User: The target is an ATPase from Bacillota, with the sequence: MIYKNITFKADPFSYDLEFDDRITLVGGDSGTGKTVLYEMLEDLRLTNEYKAIKLFNYKSDNFSESIEQCRDSFIVVDNADNLINDEIRRFINFEPSNQYMLFLRNCDGLNVSDKSFKVLKFGNNRITLEEEL

The starting minibinder is: SPSLVTQTMDALNAGDARRGRELFDELQAEHERLVAQGADPEAAKIKRLSIKLFRILLERLERAQQ

Modelled complex:
């Protein structure tokens, strides 16, 4: 895994994201703060500590080619249900050097475990990743 | 006295949706004034994202109390 934990502040909030699998699926409905997290990570990757973060969304040029070239990277995909296909699922499943945080609802075709399924939780000014019940 | 940000967070943590809405609207208006006065664009982006989080939390609280 590239990052076991990602921790940063967005005053007055703090993020403390813990990862338990190489592939993490962040579920939940629209308005759960996933896109805000994506935008926070766009700034965070500019720091030396988090330079391995790579982000993809619907505006990404050449998504399929770009993601398949990633190695030793922490890869974030916003709205992943609309972006990933079977070729990309195979790459995600079988390229072992990368770690993934995918904002999606449908896990079909991904090699995931119970530890892969997370949701964003807000409590006491903290945003955490917690196991989906 | 506590900042507007702190007061807003405290109201949300206390479950006070009406007070939270009043404080949030004031916080957003303060932010808009600072941006109009030429506030640092990078600082403005960070505050904009925090305001989005406040809005998400406030809307959840309001929905739960309907």
């Amino acid at each position: 895994m590239i990052y076991k934990n990602i921790t940063f502040k967005a005053d007055p909030f703090s993020y403390d994201l813990e990862f338990d699998d190489r592939i993490t699926l962040v579920g939940g409905d629209s308005g759960t703060g996933k896109t805000v997290l994506y935008e926070m990570l766009e700034d965070l990757r500019l720091t030396n500590e988090y330079k391995a973060i790579k982000l993809f969304n619907y505006k990404s040029d050449n998504f399929s080619e770009s993601i398949e070239q990633c190695r030793d990277s922490f890869i974030v995909v916003d709205n992943a249900d609309n972006l990933i296909n079977d070729e990309i699922r195979r790459f995600i499943n079988f390229e072992p050097s990368n770690q993934y945080m995918l904002f999606l609802r449908n896990c079909d075709g991904l090699n995931v475990s119970d530890k892969s399924f997370k949701v964003l939780k807000f409590g006491n000014n903290r945003i955490t990743l917690e196991e989906e019940l | 006295s506590p900042s507007l940000v702190t007061q807003t967070m405290d109201a949300l943590n206390a479950g006070d949706a009406r007070r939270g809405r009043e404080l949030f609207d004031e916080l957003q208006a303060e932010h808009e004034r600072l941006v109009a006065q030429g506030a640092d664009p990078e600082a403005a982006k960070i505050k904009r994202l925090s305001i989005k989080l406040f809005r998400i939390l406030l809307e959840r609280l309001e929905r739960a109390q309907q």

Every structure and outcome here is a computed prediction, not a measurement.

Is the design with the binder swap K45→Y a better binder than the start, our first reference?

Advisor: No, it's predicted to be poorer. On binder helix 3, K45 rests against target D43 and forms a salt bridge with it. Tyrosine only grazes target E39, E42 and D43, so losing a positive charge beside this acidic patch is the likely cost.

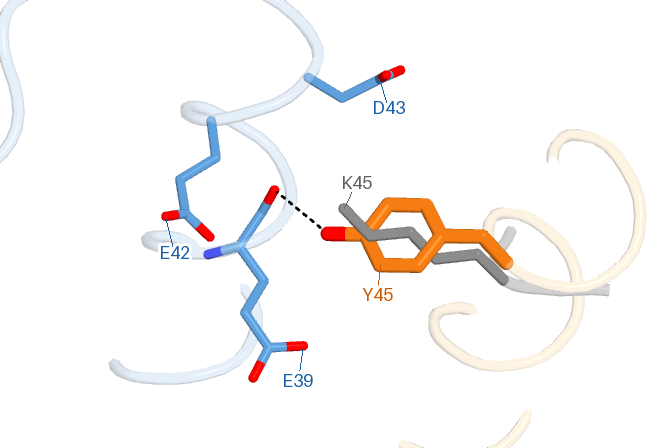
K45→Y is shown with the old side chain gray, the new one orange, and target E39, E42 and D43 blue. Throughout, dashed lines are the polar contacts of just the one model drawn; the discussion ignores those that don't recur across predictions.

User: How does binding shift, if at all, with E42→R in the binder?

Advisor: Predicted binding shifts upward, and this design becomes the reference. The helix 3 glutamate has no lasting target contact, while arginine lightly touches target D43. Replacing a negative charge with a positive one probably suits the acidic surface.

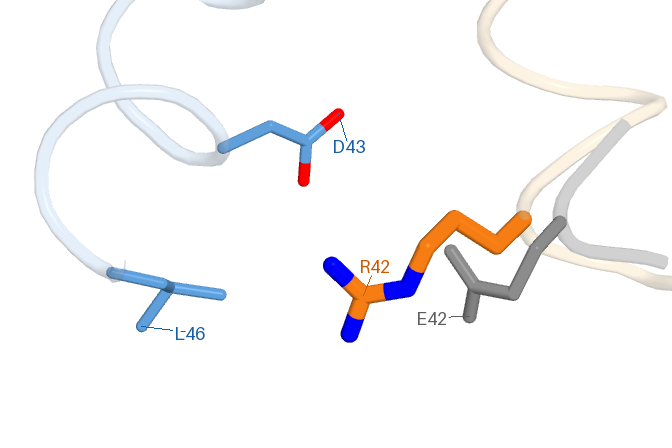
E42→R is shown with target D43 and L46.

User: Would I56→D leave the binder binding any differently?

Advisor: Yes, much more weakly in the prediction, so I56 stays. This helix 3 isoleucine lies against target F122, whereas aspartate just brushes target G31 and G33. Binder L53 also loses target I127. A short, charged side chain seems ill suited to this hydrophobic patch.

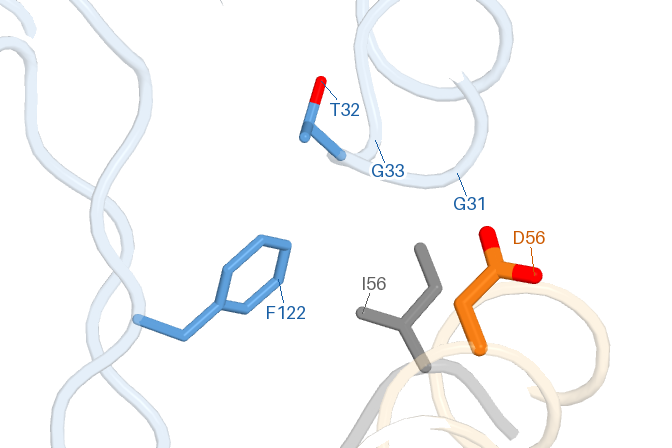
I56→D is shown with target G31, T32, G33 and F122.

User: Are V5→G and K52→E together likely to hurt the interaction?

Advisor: No, they're predicted to help, and both enter the reference. On helix 1, glycine keeps only a trace of valine's packing against target P12. On helix 3, glutamate gives up lysine's salt bridge to target E39 and scarcely reaches target V36. These thinner contacts don't explain the gain, and neither swap can be credited alone.

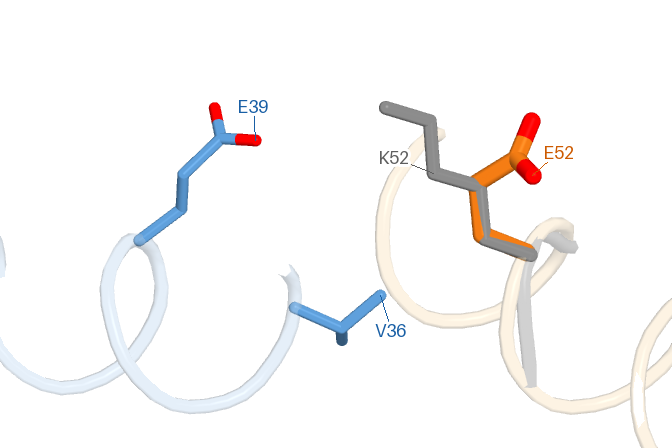
K52→E is shown with target V36 and E39.

User: Assume L12→V is introduced. Is binding predicted to drop?

Advisor: No, it's predicted to stay level. Neither side chain at this helix 1 position keeps contact with the target, and the reference retains L12.

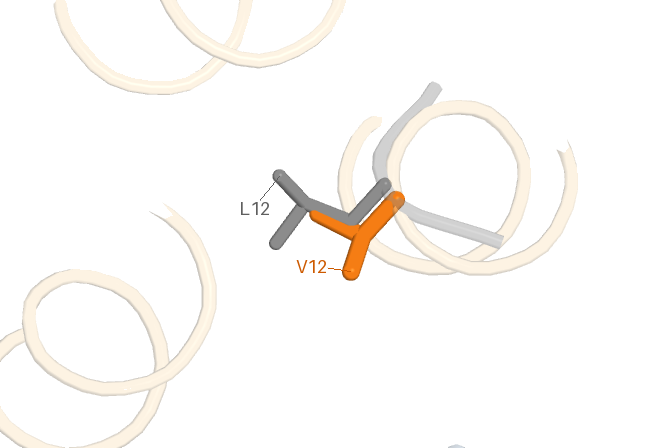
L12→V is shown, with no target residue near enough to draw.

User: Is the M9→L design a better binder than the reference?

Advisor: No, they're predicted to be on par, so M9 stays. From helix 1, methionine meets target F13 and N125. Leucine keeps both and adds target P12, suggesting that either hydrophobic side chain covers this spot adequately.

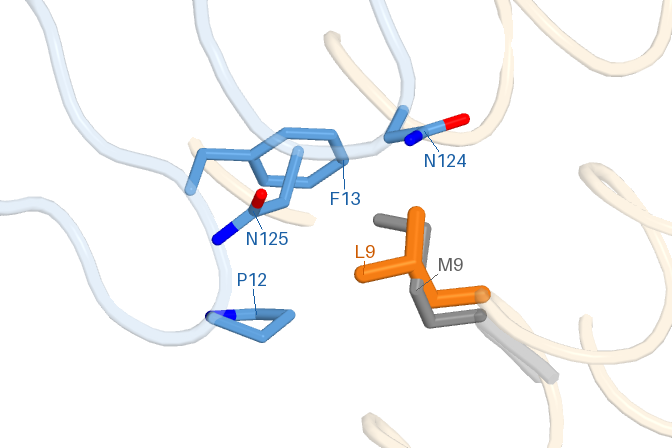
M9→L is shown with target P12, F13, N124 and N125.

User: How does binding shift, if at all, with F54→L?

Advisor: It shifts upward in the prediction, and L54 joins the reference. Both side chains pack from helix 3 against target P12 and F13. Elsewhere, binder S3 and N13 gain hydrogen bonds to target D11 and N125 respectively, and binder M9 reaches target P12. Binder K45 loses target D43, and binder L49 loses target V36. The smaller side chain may let helix 1 settle against the target.

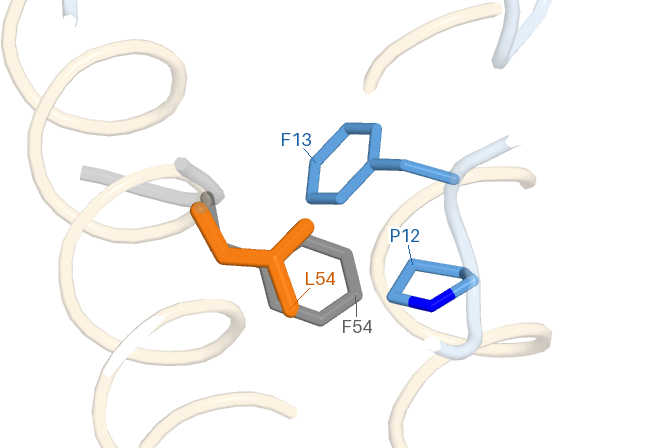
F54→L is shown with target P12 and F13.

User: Would L53→I make the binder bind any differently?

Advisor: No, predicted binding is essentially unchanged, and L53 stays. This helix 3 leucine sits against target F13 and F122. Isoleucine keeps both, and it and binder L49 pick up target V36. Either shape appears to suit this nonpolar surface.

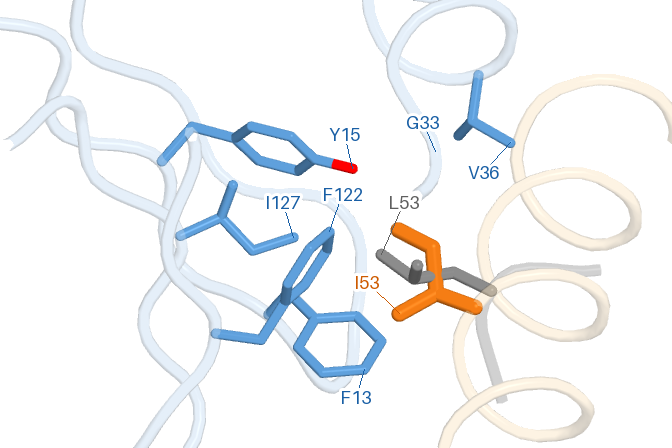
L53→I is shown with target residues including F13, V36 and F122.

User: Are L49→F and I56→K together likely to hurt the interaction?

Advisor: Yes, they're predicted to hurt it badly, and neither is kept. On helix 3, L49 contacts target E39 and M40, and phenylalanine adds target V36, as does binder L53. I56 only skims target G31 in the reference, while lysine lies against target T32. The added contacts don't explain the loss. The ring may crowd the interface or the charge may be poorly accommodated, but the two swaps aren't separated.

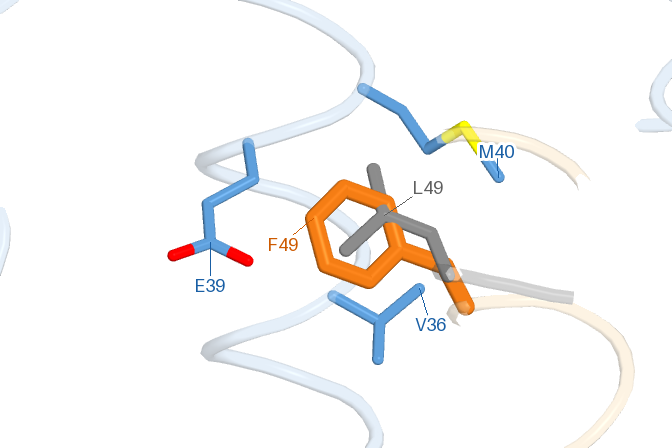
L49→F is shown with target V36, E39 and M40.

User: Assume N13→G and R42→P are introduced. Is binding predicted to drop?

Advisor: Yes, it's predicted to drop, so the reference stands. Glycine removes helix 1's hydrogen bond to target N125. Proline loses the packing and salt bridge that R42 now makes with target D43, although binder K45 takes over both. Binder S50 loses target F13, while binder M9 gains target N124. The lost polar contacts could matter, as could the tendency of glycine and proline to destabilize helices, and either swap may be responsible.

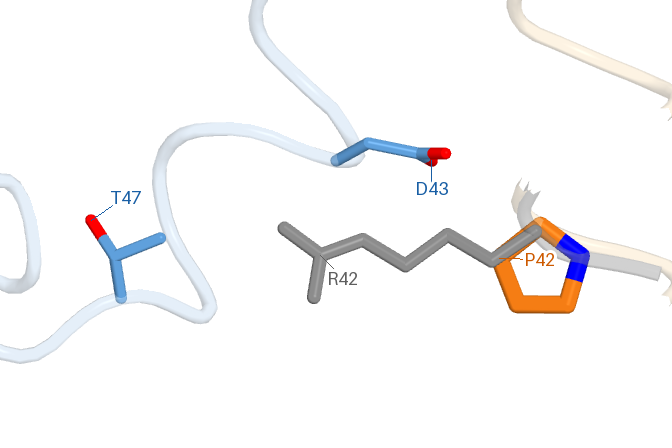
R42→P is shown with target D43 and T47.

User: Is the G5→I design a better binder than the reference?

Advisor: No, they're modelled as on par, and G5 stays. Glycine hardly meets target D11 and P12. Isoleucine packs against both, but binder S3 loses its hydrogen bond to target D11, so the effects may cancel.

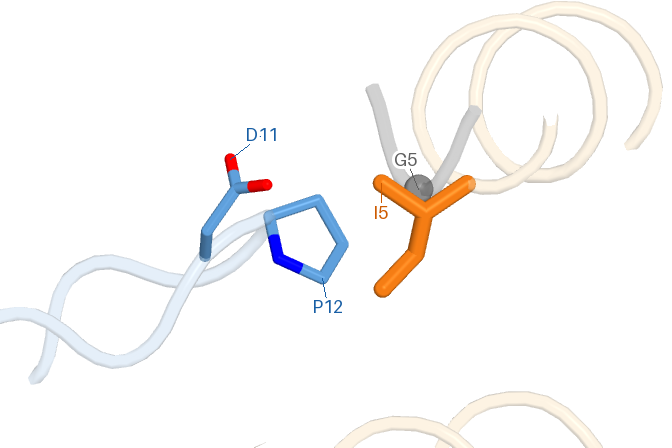
G5→I is shown with target D11 and P12.

User: How does binding shift, if at all, with D25→H?

Advisor: Predicted binding doesn't shift. This position is on binder helix 2, where neither residue steadily engages the target. The reference keeps D25.

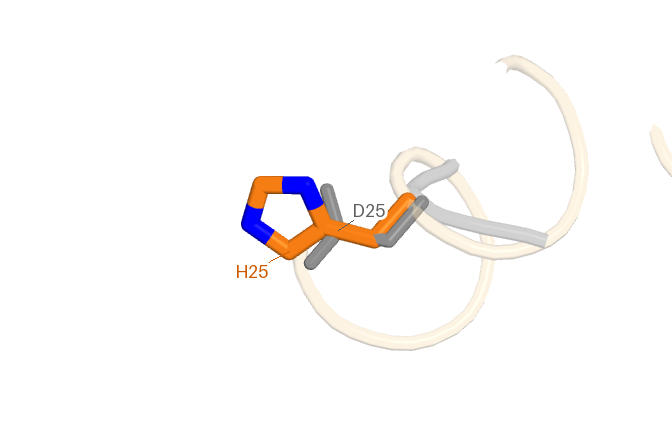
D25→H is shown, with no target residue near enough to draw.

User: Would E52→K leave the binder binding any differently?

Advisor: No, essentially no differently in the prediction, so E52 stays. Both residues rest on target V36, and lysine restores the salt bridge to target E39. That bridge apparently adds little, and glutamate alone seems unlikely to explain the earlier gain from V5→G with K52→E.

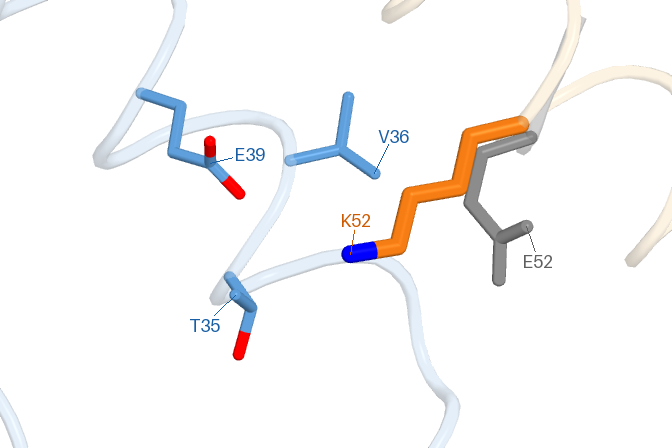
E52→K is shown with target T35, V36 and E39.

User: Is S50→M likely to hurt the interaction?

Advisor: Yes, it's predicted to hurt, and S50 stays. This helix 3 serine hydrogen-bonds to the backbone of target A10 and D11 and touches target F13. Methionine lies against target P12 and F13 but has no hydroxyl for those bonds. Binder S3 also loses target D11, and binder I46 loses target A10 and D43. New contacts from binder M9, K45 and L49 don't compensate, suggesting that this site needs a small polar residue.

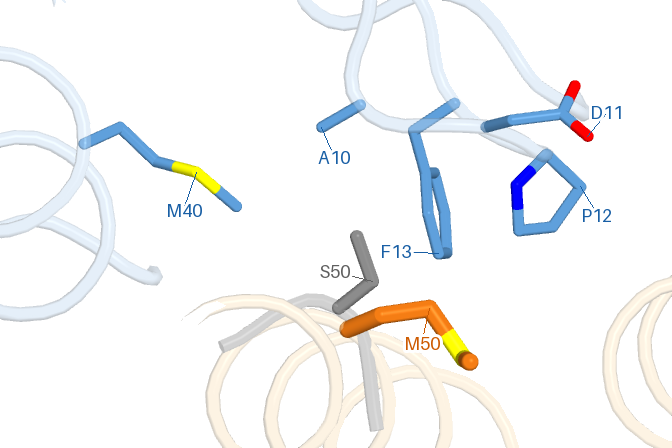
S50→M is shown with target A10, D11, P12, F13 and M40.

User: Assume L54→I is introduced. Is binding predicted to drop?

Advisor: No, it's predicted to rise, and I54 enters the reference. Both residues pack against target P12 and F13, so the contacts don't explain the gain. Isoleucine's branched shape may simply fit there better than leucine or the larger phenylalanine.

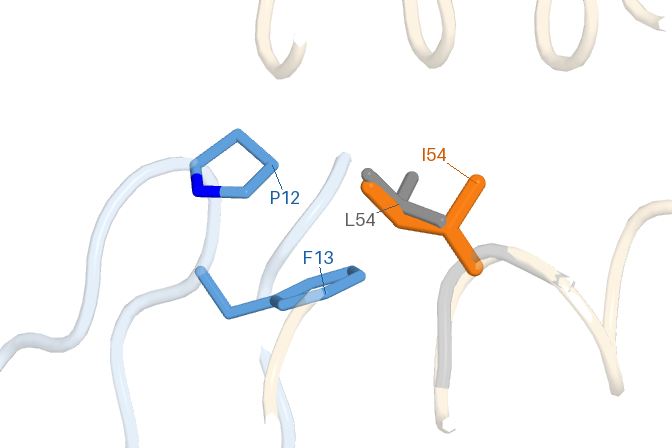
L54→I is shown with target P12 and F13.

User: Is the S3→N design a better binder than the reference?

Advisor: No, they're predicted to be on par, so S3 stays. From this binder loop, both residues hydrogen-bond to target D11, which probably makes them interchangeable.

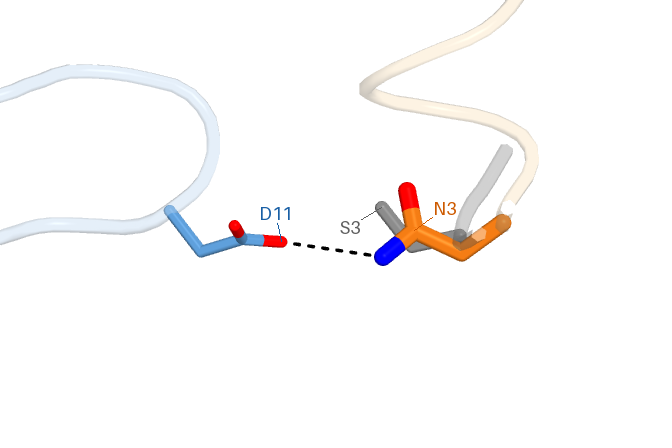
S3→N is shown with target D11.

User: How does binding shift, if at all, with R48→L?

Advisor: It doesn't shift in the prediction, and R48 stays. The helix 3 arginine forms a salt bridge with target E39, while leucine makes no lasting contact. Binder K45 also loses its bridge to target E42, and binder I46 loses target A10. These contacts appear dispensable here.

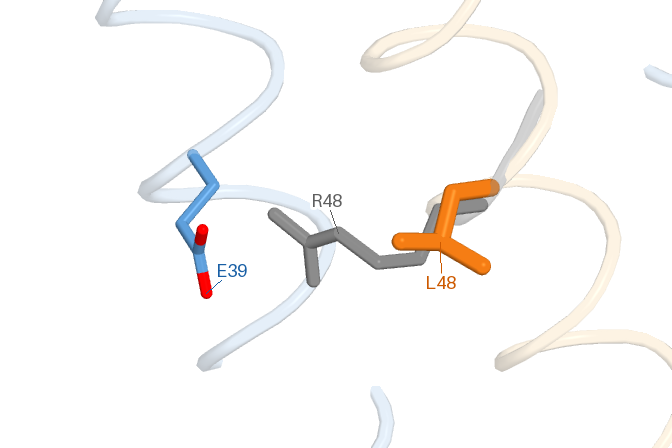
R48→L is shown with target E39.

User: Which design is best overall, and what does this target want from a binder?

Advisor: The best carries V5→G, E42→R, K52→E and F54→I. It is predicted to bind far better than the start, with a confidently modelled interface. Its sequence is: SPSLGTQTMDALNAGDARRGRELFDELQAEHERLVAQGADPRAAKIKRLSIELIRILLERLERAQQ

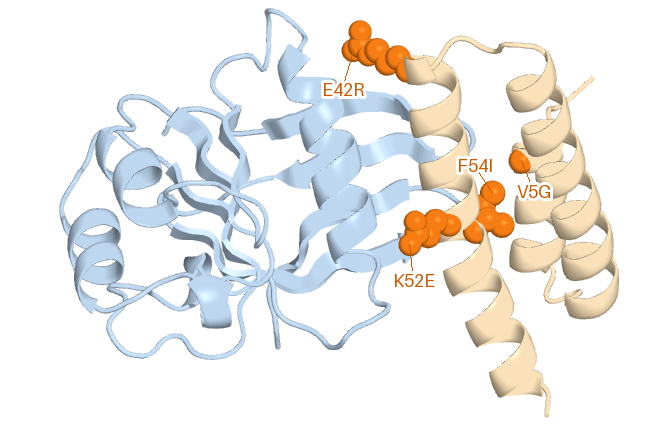
The final complex is shown with the target pale blue, the binder pale orange, and side chains that differ from the start as orange spheres.

The predictions favor a hydrophobic face on binder helix 3. Binder L53, I54 and L57, with M9 from helix 1, gather around target F13 and extend to target P12, F122 and I127, while binder I46 and L49 cover target M40. Position 54 prefers isoleucine to leucine, and leucine to phenylalanine, whereas positions 9 and 53 each accept a similar hydrophobic residue.

Around that face, they favor a small hydrogen-bonding residue at binder position 50 for the backbone of target A10 and D11, and positive charges at binder positions 42 and 45 near target E42 and D43. Serine or asparagine at binder position 3 reaches target D11, and binder N13 and R60 hydrogen-bond to target N125 and the G31 backbone respectively. Salt bridges to target E39 appear individually optional.

In the binder, the predictions argue against aspartate at 56, methionine at 50 and tyrosine at 45, and against the pairs L49→F with I56→K and N13→G with R42→P. Extra contacts alone don't ensure better predicted binding.